# Mutating an antibody Fv against aspartate 1-decarboxylase

Target, aspartate 1-decarboxylase from the TACK group: MPIVLRAKIHGAVVTRKNLEYEGSLTLGEDLLEASGIWPYERVEVYNINNGARFSTYVIKGEPGAVELNGAAARLGEVGDRLIIAAYECVSAPIKPRIVLVRDNKPYKVL

Starting Fv, numbered sequentially along each chain: VH: EVKLEESGGGLVQPGGSMKLSCVASGFTDHNADINWVRQSPEKGLEWVAEIFTFSRTVVTYYAESVKGRFTISSDKSKRSVYLQMNNLRAEDTGIYFCSLFVGYFDYWGQGTLVTVSS VL: QAVVTQESALTTSPGETVTLTCRSSTGAVTDEGLINWVQEKPDHLFTGLIGGMFERLPGVPARFSGSLIGDKAALTITGAQTDDEAIYFCALFSESDYVFGGGTKLTVL

Structure prediction before any mutation:
Amino acid sequence: MPIVLRAKIHGAVVTRKNLEYEGSLTLGEDLLEASGIWPYERVEVYNINNGARFSTYVIKGEPGAVELNGAAARLGEVGDRLIIAAYECVSAPIKPRIVLVRDNKPYKVL
Amino acid sequence: EVKLEESGGGLVQPGGSMKLSCVASGFTDHNADINWVRQSPEKGLEWVAEIFTFSRTVVTYYAESVKGRFTISSDKSKRSVYLQMNNLRAEDTGIYFCSLFVGYFDYWGQGTLVTVSS
Amino acid sequence: QAVVTQESALTTSPGETVTLTCRSSTGAVTDEGLINWVQEKPDHLFTGLIGGMFERLPGVPARFSGSLIGDKAALTITGAQTDDEAIYFCALFSESDYVFGGGTKLTVL
């Protein structure tokens, strides 16, 4: 069965790097709510600034938080813009939920 | 049937203030993304401001050209969105539309003319 | 700030296929440019046509389609009709804002 894009957050800006933490991506709860991505869900992260691509899981943070934790902290810098994508294995086509970001808050939901 | 109606436009001198209103009807979703977009002969269409309500959260955004001068707000009981425009400049002259974004700029009002001239 | 450029005017005939384009000053338009197409008819009657993932809005005729052609966004009208005479705007999501193009006046003779 195909694995298709389920949700995407476009343009989140890294606010902090936490090398000492467990490997994860902290995202503000408002971005999780708008995108439908769950805490501990596996996501693919694409760094627009440096081209890095990696997988991790999401943990919930305060609105405005976008944090690279553990090994992920080596894959970006504060101020880098990210695309965060969640995928799903499906038996029929779905319409992905796309969240455009401004100031690390939801700007538009497609 | 979604309908949007703008009002409050008129003639104003540079440096003046004006408040626009957008009344939305036929819209029952508690999540709403209302935008102000203006049209002028010189610049065409220009996105101006947004108020996005989802769940218990309200977020506002502004184009750089109006930030600090314009304030968008809403009154849910009146199904209304407002654009307070201060320190108006000649460049702010245009027809102001409110538009409901539902994944695209689908529903538009008929516009209200704002003329900034001495 | 990104500048979005469209043809100022195009002329076509009923039944013909016409393509309008939309270019960004910041580089090639990609599917991540999240393109919108909007139609303006007299007097200032705006309606949406195509969403950012090339989806046709409810009620928009099937003759309207959105695509990428080379480094530009494109709106194609297959089998133009006289009531398609209008001004067509594209909007691109650029970094943190939607930016509108200058509009293309389509004449159908």
């Amino acid at each position: 069965m195909p694995i298709v894009l389920r949700a995407k957050i476009h343009g989140a800006v890294v606010t902090r790097k936490n090398l000492e933490y467990e490997g994860s991506l902290t995202l503000g709860e408002d971005l999780l709510e708008a995108s439908g991505i769950w805490p501990y869900e596996r996501v693919e992260v694409y760094n627009i600034n440096n081209g890095a691509r990696f997988s991790t899981y999401v943990i919930k943070g305060e609105p405005g938080a976008v944090e690279l934790n553990g090994a992920a902290a080596r894959l970006g810098e504060v101020g880098d813009r990210l695309i965060i994508a969640a995928y799903e294995c499906v038996s029929a086509p779905i319409k992905p939920r796309i969240v455009l970001v401004r100031d690390n808050k939801p700007y538009k939901v497609l | 049937e979604v309908k949007l109606e703008e009002s409050g436009g008129g003639l104003v001198q540079p440096g003046g203030s004006m408040k626009l209103s957008c009344v939305a009807s036929g819209f029952t979703d508690h999540n709403a993304d209302i935008n102000w977009v203006r049209q002028s002969p010189e610049k065409g269409l220009e996105w101006v401001a947004e108020i996005f309500t989802f769940s218990r959260t309200v977020v506002t955004y502004y184009a750089e050209s109006v930030k600090g001068r314009f304030t968008i707000s809403s009154d849910k009981s009146k199904r209304s969105v407002y654009l307070q425009m201060n320190n108006l400049r000649a460049e702010d002259t245009g027809i102001y539309f409110c538009s409901l974004f539902v994944g695209y700029f689908d529903y538009w009002g008929q516009g209200t003319l704002v003329t900034v001239s001495s | 700030q990104a500048v979005v450029t469209q043809e100022s005017a195009l002329t076509t005939s009923p039944g013909e296929t016409v393509t309008l384009t939309c270019r960004s000053s910041t580089g090639a338009v990609t599917d991540e440019g999240l393109i919108n197409w909007v139609q303006e008819k007299p007097d200032h009657l705006f309606t949406g046509l195509i969403g950012g993932m090339f989806e046709r809005l409810p009620g928009v005729p099937a003759r309207f389609s959105g695509s990428l052609i080379g480094d530009k966004a494109a709106l194609t009208i297959t089998g133009a009709q006289t009531d398609d005479e209008a001004i067509y705007f594209c909007a691109l999501f650029s970094e943190s804002d939607y930016v509108f193009g200058g509009g293309t006046k389509l004449t159908v003779l």

All structures and outcomes here are computed predictions, unconfirmed by experiment.

## Heavy-chain N to Y at position 31

N31, in CDR-H1, has no steady target contact. Does this mutation leave predicted binding better or worse than at the start?

Better, and it becomes the incumbent. Y31 packs against target V109 and hydrogen-bonds to its backbone, so the longer side chain probably bridges a gap.

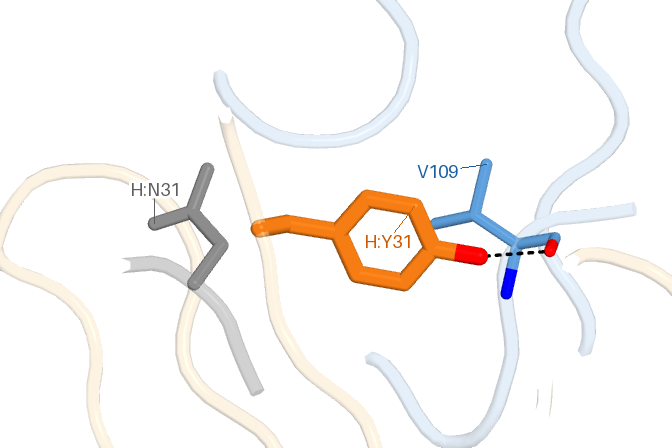
Heavy-chain N to Y at position 31 beside target V109, with old side chains gray, new ones orange and target residues blue. Throughout, dashed lines are the polar contacts of just the one model drawn; the text counts only contacts that most of the models share.

## Heavy-chain T to H at position 57

T57, in CDR-H2, hydrogen-bonds to target E33. Is this mutation a predicted gain or loss?

Seemingly a loss, so the incumbent stays. The variant has no reliable pose from which to read a cause.

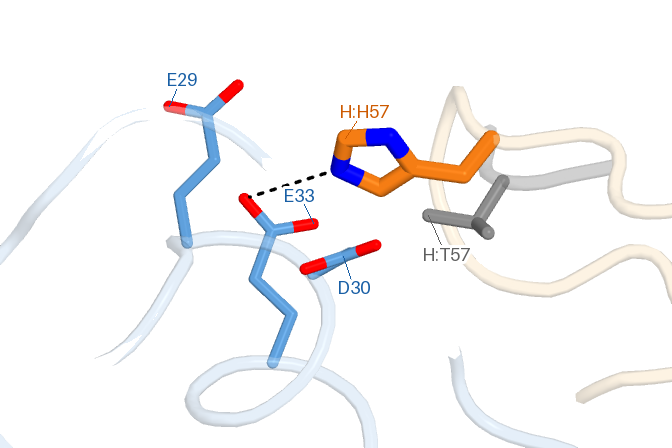
Heavy-chain T to H at position 57, with target E29, D30 and E33.

## Heavy-chain R to K at position 56

R56, in CDR-H2, only grazes target E33. How does the mutation affect the modelled bound state?

It is essentially unaltered, and the incumbent stays. K56 keeps the positive charge and the glancing contact, which probably explains the tie.

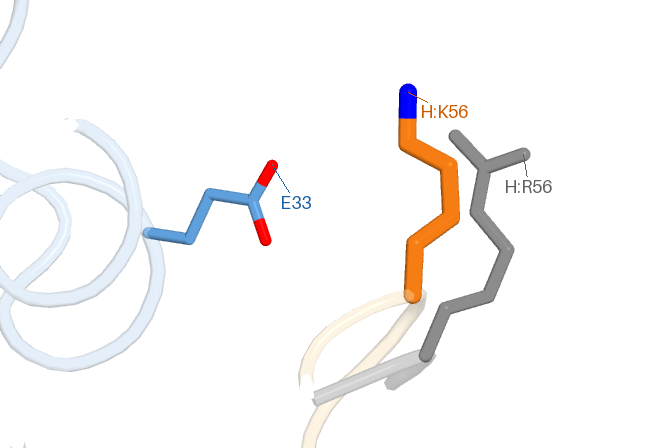
Heavy-chain R to K at position 56, with target E33.

## Heavy-chain F to L at position 52

F52, in CDR-H2, rests against target P106, Y107 and V109. Is the variant a better predicted binder than the incumbent?

Yes, and it takes over. L52 keeps the first two contacts, while heavy-chain F54 picks up target P106 and V109, and heavy-chain R56 pairs with target E29. The smaller hydrophobic side chain may let the loop settle.

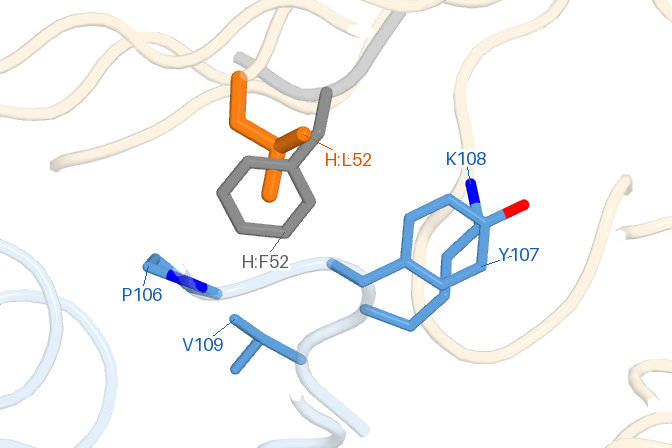
Heavy-chain F to L at position 52, with target P106, Y107, K108 and V109.

## Heavy-chain H to D at position 30 and T to H at position 57

H30, in CDR-H1, lacks a steady contact. T57 now lies against target E29 and D30 and hydrogen-bonds to E33. Is this variant predicted to attach better?

Yes, and both mutations are carried forward. Heavy-chain D30 forms a salt bridge with target R97, which heavy-chain Y31 now also touches, and H57 keeps the threonine's contacts. The new charge pair may help, but H57, unfavorable alone earlier, also has a changed neighborhood, so credit cannot be assigned.

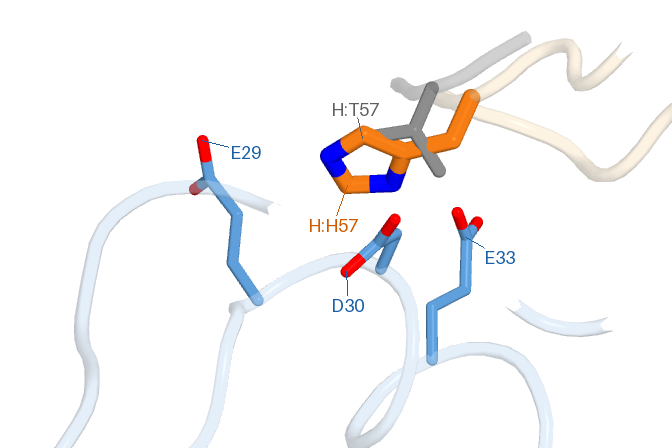
Heavy-chain T to H at position 57, with target E29, D30 and E33.

## Heavy-chain E to L at position 50

E50, in CDR-H2, packs against target Y107 and forms a salt bridge with K108. Does predicted binding get better or worse?

Far worse, and the incumbent stays. No dependable pose emerges. Leucine cannot balance a positive charge, so the target lysine probably loses an important partner.

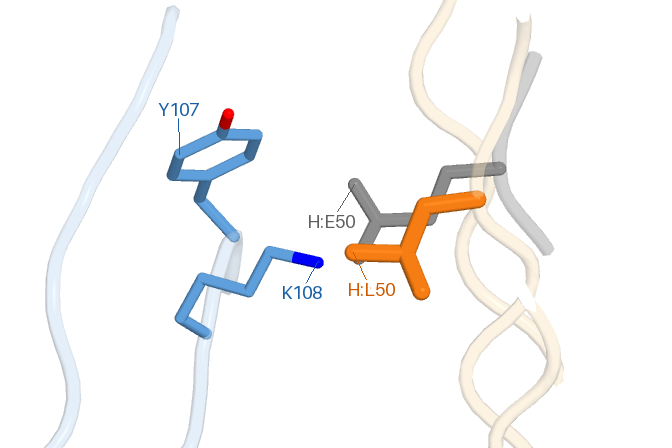
Heavy-chain E to L at position 50, laid onto the earlier design's pose, with target Y107 and K108.

## Heavy-chain V to I at position 58 and light-chain D to G at position 97

V58, in CDR-H2, has no steady contact, while D97, in CDR-L3, forms a salt bridge with target R102. Is this trial a predicted gain or loss?

Seemingly a loss, so neither mutation is kept. I58 finds no partner, G97 merely brushes target R102 and Y107, and heavy-chain D30 loses its bridge to target R97. The missing charge pairs or glycine's flexibility could be responsible, though neither mutation is tested alone.

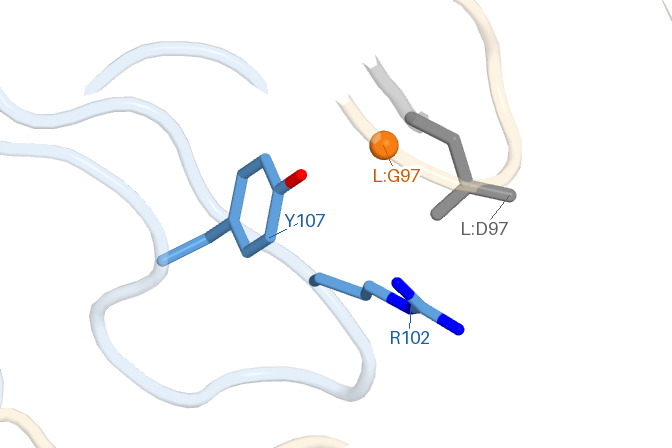
Light-chain D to G at position 97, with target R102 and Y107.

## Heavy-chain D to G at position 33, F to Y at position 101 and G to Y at position 103

D33, in CDR-H1, pairs with target K108. In CDR-H3, F101 packs against target K108 and L110, and G103 skims V109 and L110. What happens to the modelled bound state?

It is greatly destabilized, and all three are dropped. The pose is too uncertain to read. Removing a charge while adding bulk may disrupt the fit, but no single mutation can be blamed.

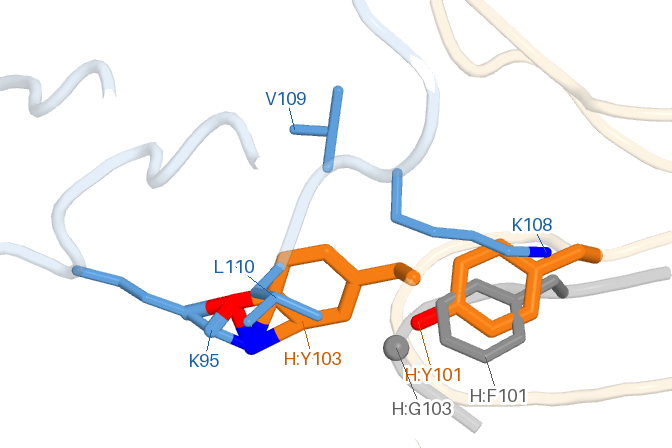
Heavy-chain F to Y at position 101 and G to Y at position 103, with target K95, K108, V109 and L110.

## Light-chain Y to D at position 98

Y98, in CDR-L3, packs against target K108, and its backbone hydrogen-bonds to target Y107. Is the variant a better predicted binder?

Yes, it is the new incumbent. D98 hydrogen-bonds to target Y107, and light-chain S94 gains a backbone bond to target R102, although light-chain D97 loses its salt bridge there. A small acid plausibly suits this stretch, flanked by target R102 and K108.

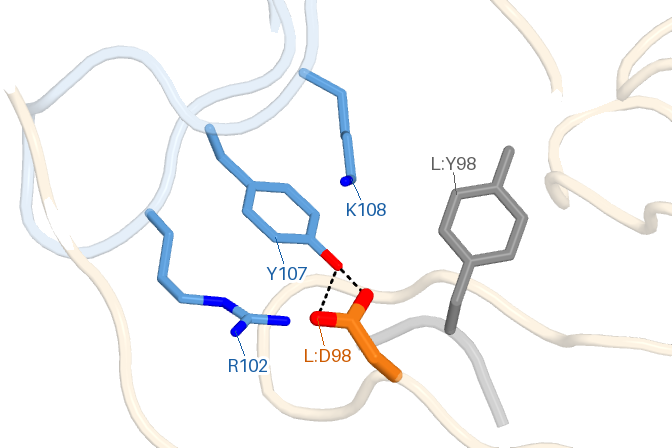
Light-chain Y to D at position 98, with target R102, Y107 and K108.

## Heavy-chain D to Q at position 33

D33 still forms its salt bridge with target K108. Is the variant expected to attach better?

No, about as before, so D33 stays. Q33 instead packs against target V109 and hydrogen-bonds to its backbone, perhaps making up for the lost charge pair.

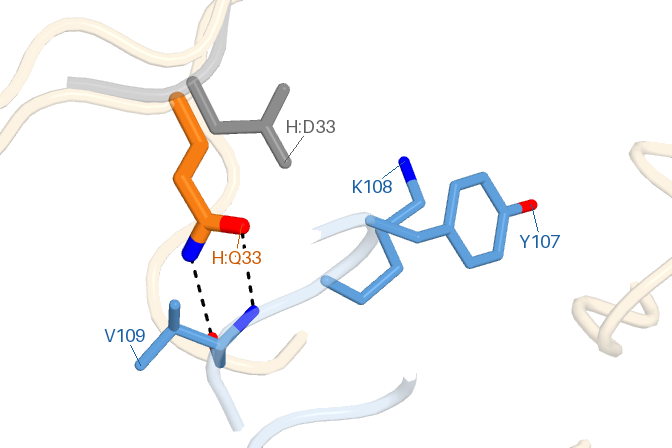
Heavy-chain D to Q at position 33, with target Y107, K108 and V109.

## Heavy-chain N to I at position 35

N35, in CDR-H1, hydrogen-bonds to target K108. Is predicted binding better or worse afterward?

Neither; it looks about equal, and N35 stays. I35 scarcely reaches the lysine, and heavy-chain F101 loses target L110. The hydrogen bond seems dispensable, perhaps because nearby acids already satisfy the lysine.

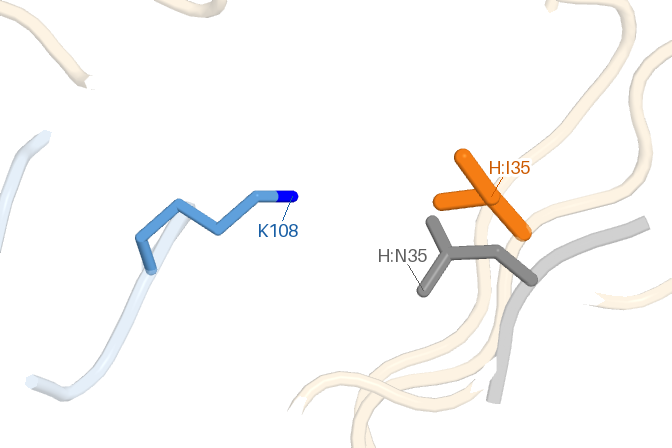
Heavy-chain N to I at position 35, with target K108.

## Light-chain S to T at position 94

S94, in CDR-L3, hydrogen-bonds through its backbone to target R102. Is this a predicted gain or loss?

Seemingly a gain, and it is carried forward. T94 makes the same bond, while light-chain F93 loses target K108. The contacts do not explain the improvement, though a branched side chain might steady the loop.

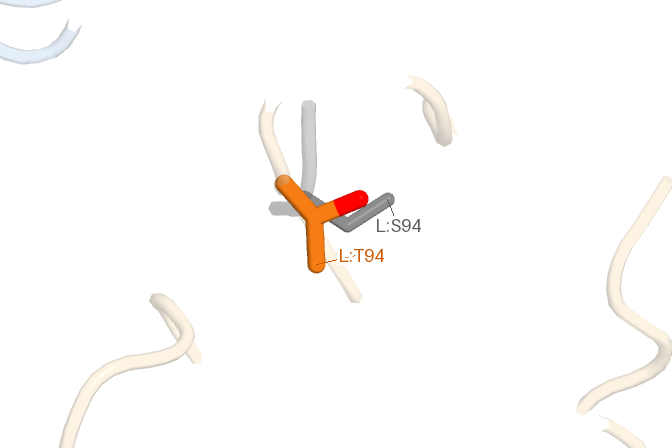
Light-chain S to T at position 94, with no target residue near enough to draw.

## Heavy-chain R to K at position 56, light-chain F to Y at position 93 and E to P at position 95

R56 now pairs with target E29 and bonds through its backbone to E33. In CDR-L3, F93 rests on target Y107, while E95 has a salt bridge to target R81 and a backbone bond to R102. How does the modelled bound state respond?

It is stabilized, and all three join the incumbent. Both salt bridges disappear, but the backbone bonds persist, K56 packs against target E33, and Y93 stays on target Y107. Proline may stiffen the loop in a useful shape, but this trial cannot separate the three effects.

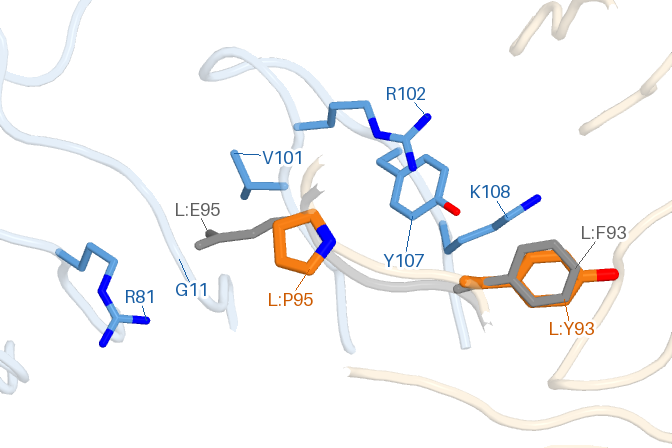
Light-chain E to P at position 95 and F to Y at position 93, with target G11, R81, V101, R102, Y107 and K108.

## Heavy-chain F to L at position 54

F54, in CDR-H2, spans target E33, A34, P106 and V109. Is the variant a better predicted binder?

No, they are on par, and F54 stays. L54 touches only the helix residues, target E33 and A34, so the ring's extra reach apparently adds little.

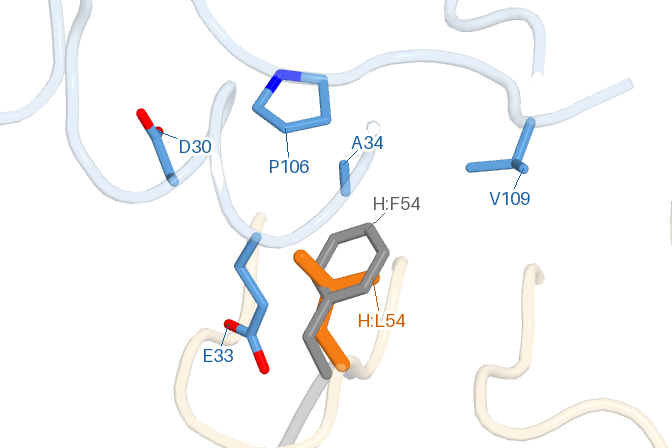
Heavy-chain F to L at position 54, with target D30, E33, A34, P106 and V109.

## Heavy-chain H to K at position 57 and V to W at position 59

In CDR-H2, H57 lies against target E29 and D30 and hydrogen-bonds to E33, while V59 touches target K105. Is this variant predicted to attach better?

No, less well, and the incumbent stays. K57 forms salt bridges with target E29 and D30, and W59 contacts target D30, K105 and P106. However, the hydrogen bonds from heavy-chain positions 55 and 57 to target E33 vanish, and heavy-chain F54 loses target P106 and V109. Together, the larger side chains may displace the loop.

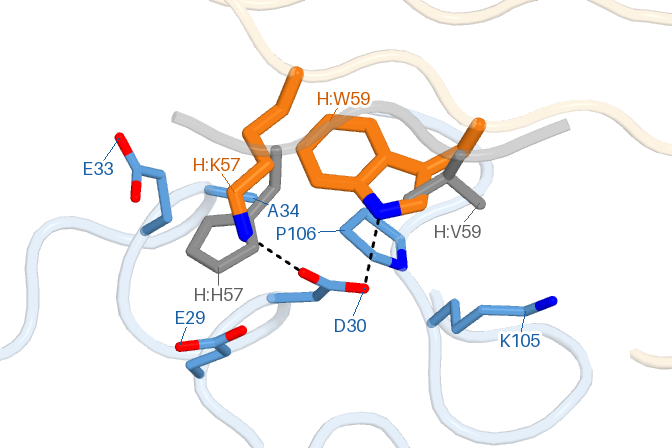
Heavy-chain H to K at position 57 and V to W at position 59, with target E29, D30, E33, A34, K105 and P106.

## What the predictions favor

The last incumbent is the best design, with a confidently modelled interface and far better predicted binding than the start.

Final Fv: VH: EVKLEESGGGLVQPGGSMKLSCVASGFTDDYADINWVRQSPEKGLEWVAEILTFSKHVVTYYAESVKGRFTISSDKSKRSVYLQMNNLRAEDTGIYFCSLFVGYFDYWGQGTLVTVSS VL: QAVVTQESALTTSPGETVTLTCRSSTGAVTDEGLINWVQEKPDHLFTGLIGGMFERLPGVPARFSGSLIGDKAALTITGAQTDDEAIYFCALYTPSDDVFGGGTKLTVL

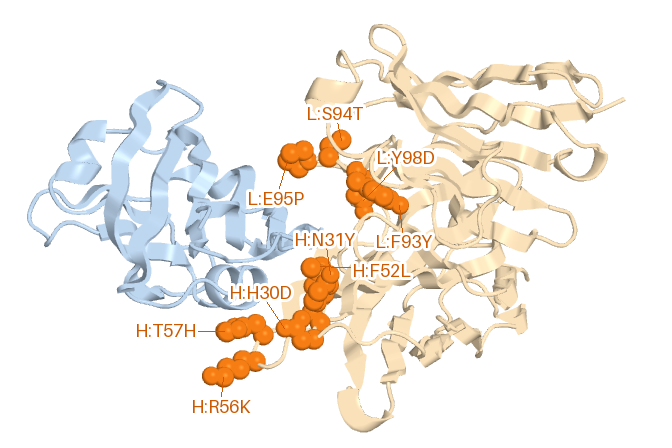
The final complex, with the target pale blue, the binder pale orange and side chains that differ from the start as orange spheres.

The interface centers on the target's strand from K105 to V109. The predictions favor an acid at heavy-chain position 50 for target K108, while positions 33 and 35 are more forgiving. They favor tyrosine at heavy-chain 31 against target V109, leucine at 52 against P106 and Y107, and either phenylalanine or leucine at 54. Heavy-chain Y61 and F101 hold this end of the target from start to finish.

At the edges, the best design places heavy-chain D30 by target R97 and hydrogen-bonds heavy-chain positions 55 to 57 to target E33. Around target R102 and Y107, the predictions favor light-chain T94 and D98, in a loop that also carries Y93, P95 and D97.

They argue against a hydrophobic residue at heavy-chain 50 and, less specifically, against combinations that put glycine in place of interface acids or add bulk to CDR-H2 or CDR-H3. Extra salt bridges alone do not ensure better predicted binding.